# Editing a nanobody against a rubrerythrin domain

An arginine, long and positively charged, sits among the hydrophobic and polar side chains of a largely helical site. It belongs to the target, a rubrerythrin diiron-binding domain-containing protein from Bacillaceae.

Target sequence: MYYYYSRNQQQAVDELIKQMKGAIDGEYSAVKCYEKLARMAPNDQERERILEIRNDEIKHFTELVKLYSGIFGRDPKPELIEECPDEYELGLEAAIIDEQNTVDKYLTIADHAANTAVKQFFTRAAKDEQNHAVWFLYLWIKNK

Starting nanobody: EVQLVESGGGLVQAGGSLRLSCVASGIDVSVNAFAWYRQPPGNERDWVATIYIGGTDYADSVKGRFTVSRDNAKNTLYLQMNSLEPEDTATYYCWDIIDQIWGQGTLVTVSS

All structures and binding effects here are computed predictions, not laboratory measurements. Numbering is sequential along each chain, not by an antibody scheme. Each step edits the baseline, the best design so far, and is compared with it.

## Step 1: Y52F + I97L

The binder's Y52, in CDR2, lies against target N55, I58 and K59; its I97, in CDR3, meets target I58 and F61. What comes of removing a hydroxyl and shifting a methyl branch?

Predicted affinity is much lower, and no reliable pose emerges. Both edits are conservative, and the contacts do not explain the loss. The baseline stays.

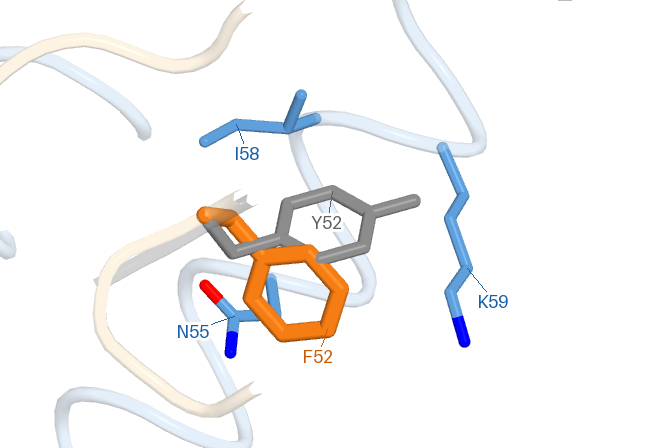
Y52F overlaid on the earlier pose beside target N55, I58 and K59, with the old side chain gray, the new one orange and target residues blue. Each close-up shows one of several predicted models, with close polar atoms joined by dashes; some don't hold up in repeat predictions, and the text doesn't count them.

## Step 2: Y52N + I53V + I98V

Besides Y52's contacts, binder I53 touches target L51 and makes a backbone hydrogen bond to N55, while binder I98 touches target V31. How do smaller side chains fare?

The predicted effect is strongly negative, leaving the pose uncertain. Together the edits probably remove too much packing surface, and they are dropped.

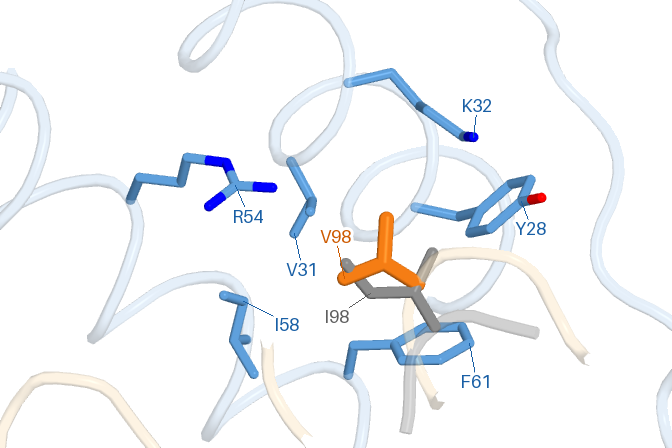
I98V near target Y28, V31, I58 and F61.

## Step 3: V31I

The binder's V31, in CDR1, hydrogen-bonds to target R54 through its backbone. What does an extra carbon do?

Predicted binding is greatly improved, and this becomes the baseline. I31 keeps the bond and reaches target E35 and L51, probably filling space that valine leaves open.

Other contacts shift too. Binder N32 gains a hydrogen bond to target R54, I53 packs against target N55, and I98 reaches target Y28. Binder A33 loosens from target I58, and Y52 from target N55.

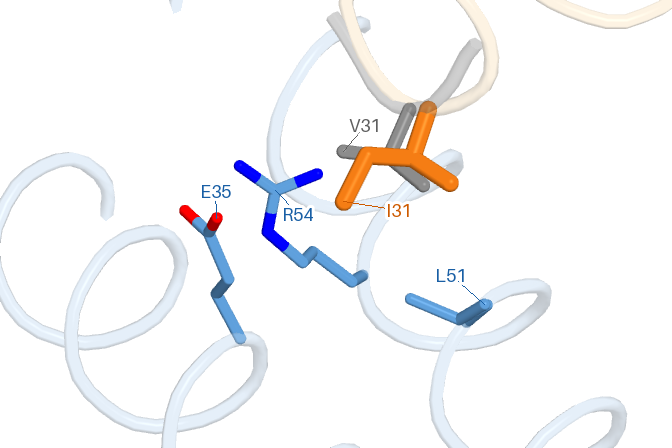
V31I with target E35, L51 and R54, the old binder overlaid on the new pose.

## Step 4: I31S

Binder I31 rests against target E35 and L51 and bonds to R54. What if it is small and polar?

The edit is computed to be highly unfavorable, with no dependable pose, and is discarded. Serine could still make the backbone bond, so hydrophobic bulk seems to be what is missing.

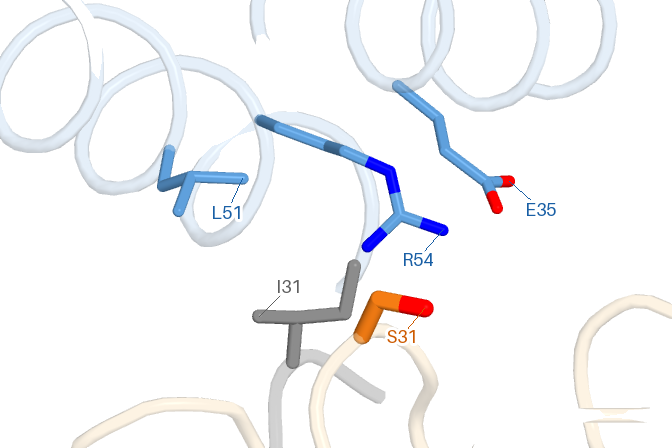
I31S beside target E35, L51 and R54.

## Step 5: N32S

Binder N32 hydrogen-bonds to target R54. How does a hydroxyl compare with its amide?

Predicted affinity is far lower and the placement is unresolved. Serine may be too short to meet the arginine as asparagine does. N32 stays.

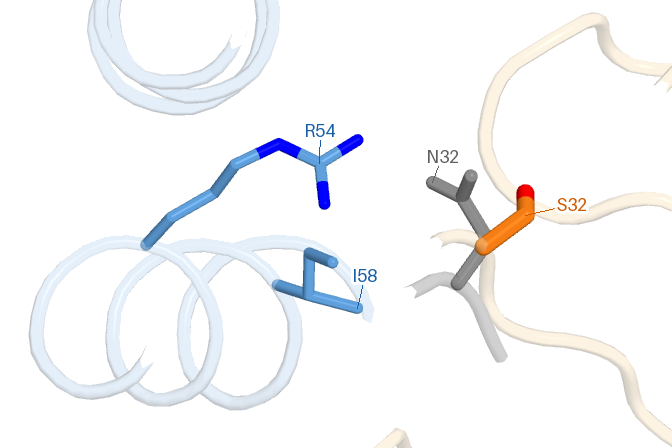
N32S near target R54 and I58.

## Step 6: N32W + I97Y + D99Q

In the binder, N32 bonds to target R54, I97 touches target F61, and D99 forms a salt bridge with target K32. What follows from adding aromatics and removing a charge?

Predicted binding is sharply reduced, without a trustworthy pose. Crowding or lost polar pairings could be responsible; none of the edits is kept.

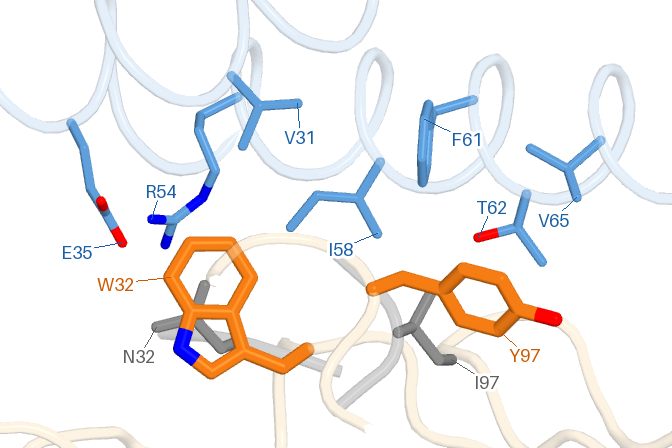
N32W + I97Y near target R54, I58, F61 and T62.

## Step 7: N32E + I98Y

Binder N32 partners target R54, and binder I98 nestles among target Y28, V31, I58 and F61. How do an acid and a ring fare here?

The predicted effect is strongly negative, and the nanobody sits differently. Its E32 packs against and hydrogen-bonds to target Y28 and forms a salt bridge with K32; its Y98 meets target Y28, K77 and P78. These contacts apparently cannot replace the original fit, so the baseline holds.

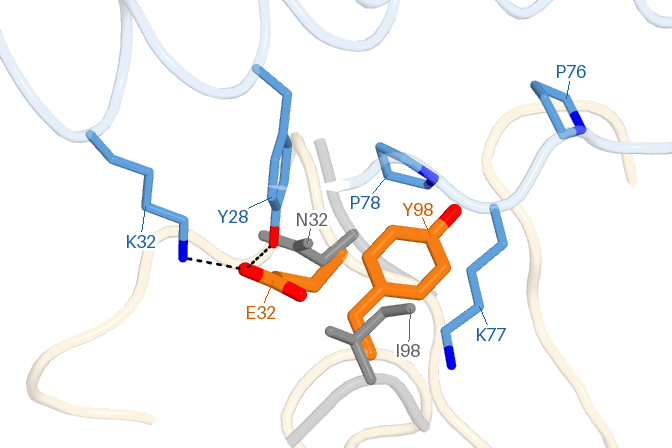
N32E + I98Y with target Y28, K32, K77 and P78, the old binder overlaid on the new pose.

## Step 8: I53A

Binder I53 packs against target N55 and bonds to it through the backbone. What happens when only a methyl remains?

Predicted affinity is much lower, and no clear pose forms. Alanine probably offers N55 too little surface. The edit is set aside.

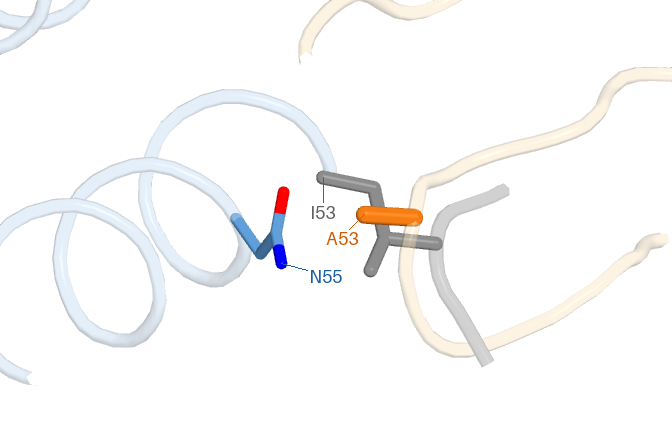
I53A beside target N55.

## Step 9: Y52H + I98D

Binder Y52 covers target I58 and K59, while I98 occupies the target's patch around V31 and F61. What does more polarity bring?

The pair is computed to be very unfavorable, lacks a credible pose and is dropped. Burying aspartate among hydrophobic residues is a plausible cost, though histidine may contribute.

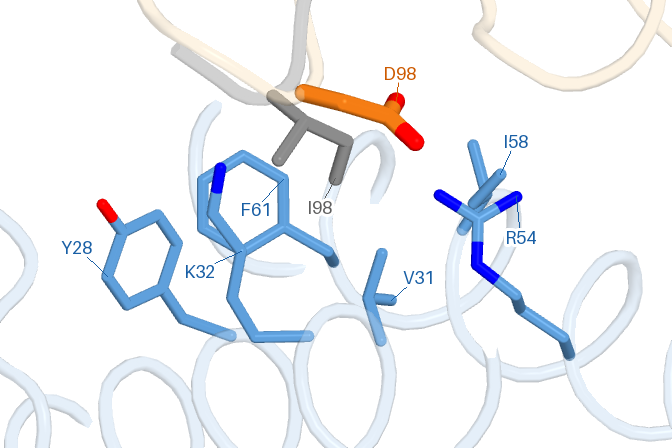
I98D overlaid on the earlier pose near target Y28, V31, I58 and F61.

## Step 10: A33L + Y52I

Binder A33 only grazes target I58, which Y52 contacts along with K59. How do branched hydrophobic side chains compare?

Predicted binding is greatly reduced, with the pose in doubt. Leucine may crowd the interface, or isoleucine may be a poor substitute for a flat ring. Neither carries forward.

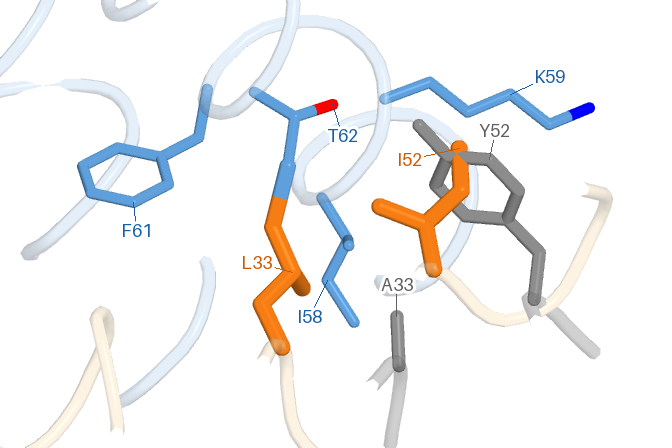
A33L + Y52I near target I58, K59 and F61.

## Step 11: I53F + G55N

Binder I53 meets target N55, whereas binder G55 has no lasting contact. What if both grow?

The predicted effect is strongly negative, and no pose is convincing. The ring may not fit, or CDR2 may need glycine's flexibility. The baseline stands.

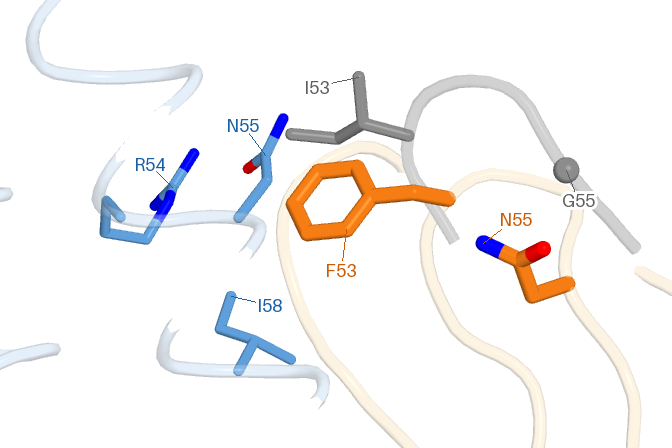
I53F + G55N near target R54, N55 and I58.

## Step 12: Y52D + I97L

Binder Y52 lies on target I58 and K59, and I97 on target F61. What results from an acid near that lysine, together with leucine?

Predicted affinity is far lower, again without a reliable pose, and both edits are discarded. Any attraction to K59 may not repay the lost ring, though I97L is also suspect, given step 1.

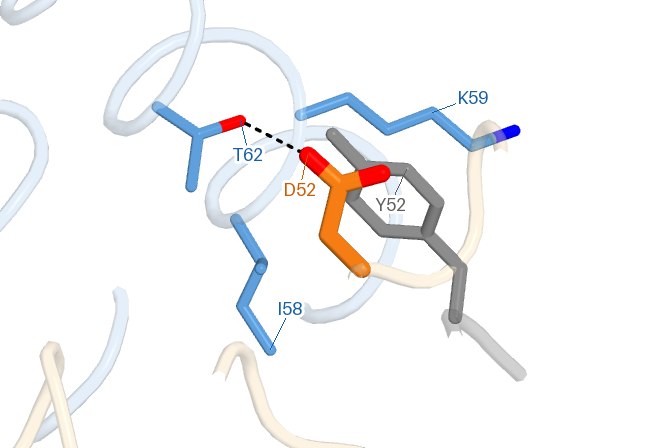
Y52D near target I58, K59 and T62.

## Step 13: D99S

Binder D99 forms a salt bridge with target K32. What does a neutral side chain do?

Predicted binding is reduced, though less drastically than in the earlier losses. S99 finds no steady partner, suggesting that the charge pair is useful. D99 stays.

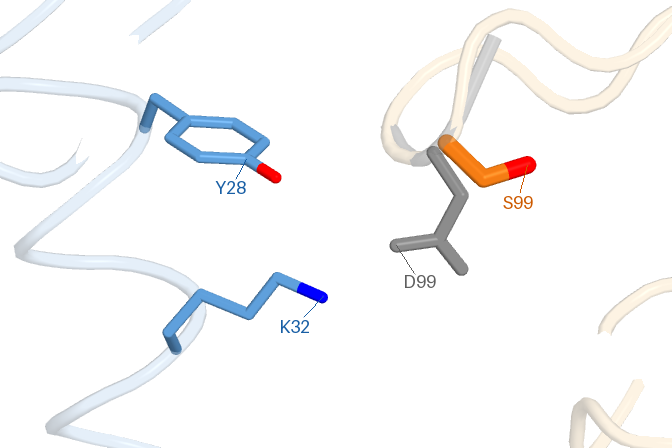
D99S near target Y28 and K32.

## Step 14: I53P + I97P

Binder I53 packs against target N55 and makes a backbone bond to it; I97 touches target F61. How do prolines fare in these loops?

The pair is computed to be favorable and becomes the baseline. P53 still packs against target N55 without the hydrogen bond, and P97 meets target T62 instead of F61. Proline restricts the backbone and may hold the loops in a suitable shape, but neither edit can be credited alone.

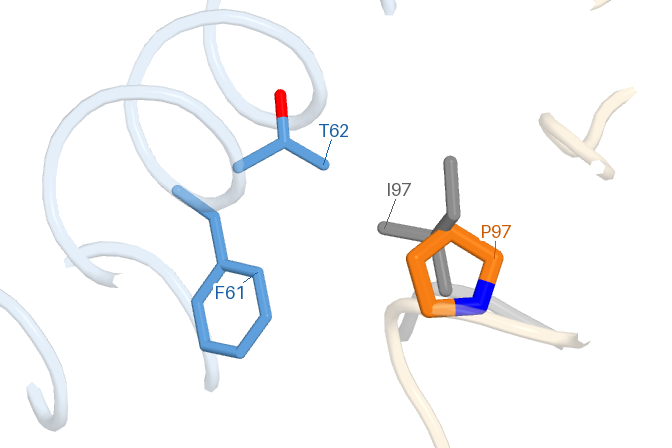
I97P beside target F61 and T62.

## Step 15: Y52F + G54K + Q100R

Binder Y52 covers target I58 and K59, G54 has no stable partner, and Q100 now touches target P78. What comes of dropping the hydroxyl and adding positive charges?

Predicted affinity is higher, and all three edits are kept. F52 retains tyrosine's packing. Binder K54 packs against target E52 and forms a salt bridge with it, while R100 pairs with target D75 and still touches P78.

Charge complementarity probably helps, though no edit is isolated. Y52F is tolerated here, which points to I97L or the different background as the trouble in step 1.

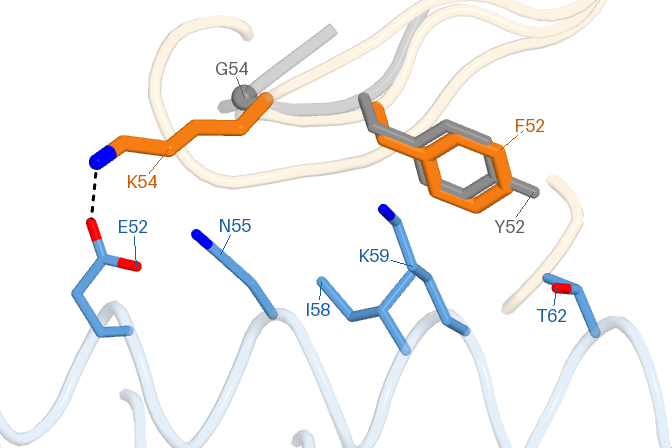
Y52F + G54K near target E52, N55, I58 and K59.

## The resulting design

The best design carries V31I + Y52F + I53P + G54K + I97P + Q100R. Its modelled interface is confident, and its predicted affinity is far higher than the start's.

Final sequence: EVQLVESGGGLVQAGGSLRLSCVASGIDVSINAFAWYRQPPGNERDWVATIFPKGTDYADSVKGRFTVSRDNAKNTLYLQMNSLEPEDTATYYCWDPIDRIWGQGTLVTVSS

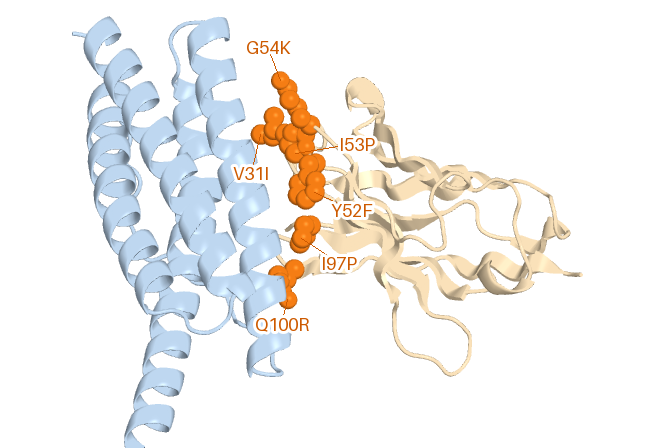
The final complex, target pale blue and binder pale orange, with side chains that differ from the start as orange spheres.

## What this target wants

In CDR1, the predictions favor isoleucine at binder position 31, against target E35 and L51, and asparagine at 32, bonding to target R54. In CDR2, they favor phenylalanine or tyrosine at 52, over target I58 and K59. CDR3 does best with isoleucine at 98, against target Y28, V31 and F61. Prolines at binder 53 and 97, meeting target N55 and T62, are favored as a pair.

Around this packing, the predictions favor opposite charges: binder K54, D99 and R100 facing target E52, K32 and D75, respectively.

They argue against serine at binder 31, 32 or 99 and alanine at 53. Less certainly, because these edits come only in combination, they discourage smaller or non-aromatic residues at 52, leucine or tyrosine at 97, and replacing I98.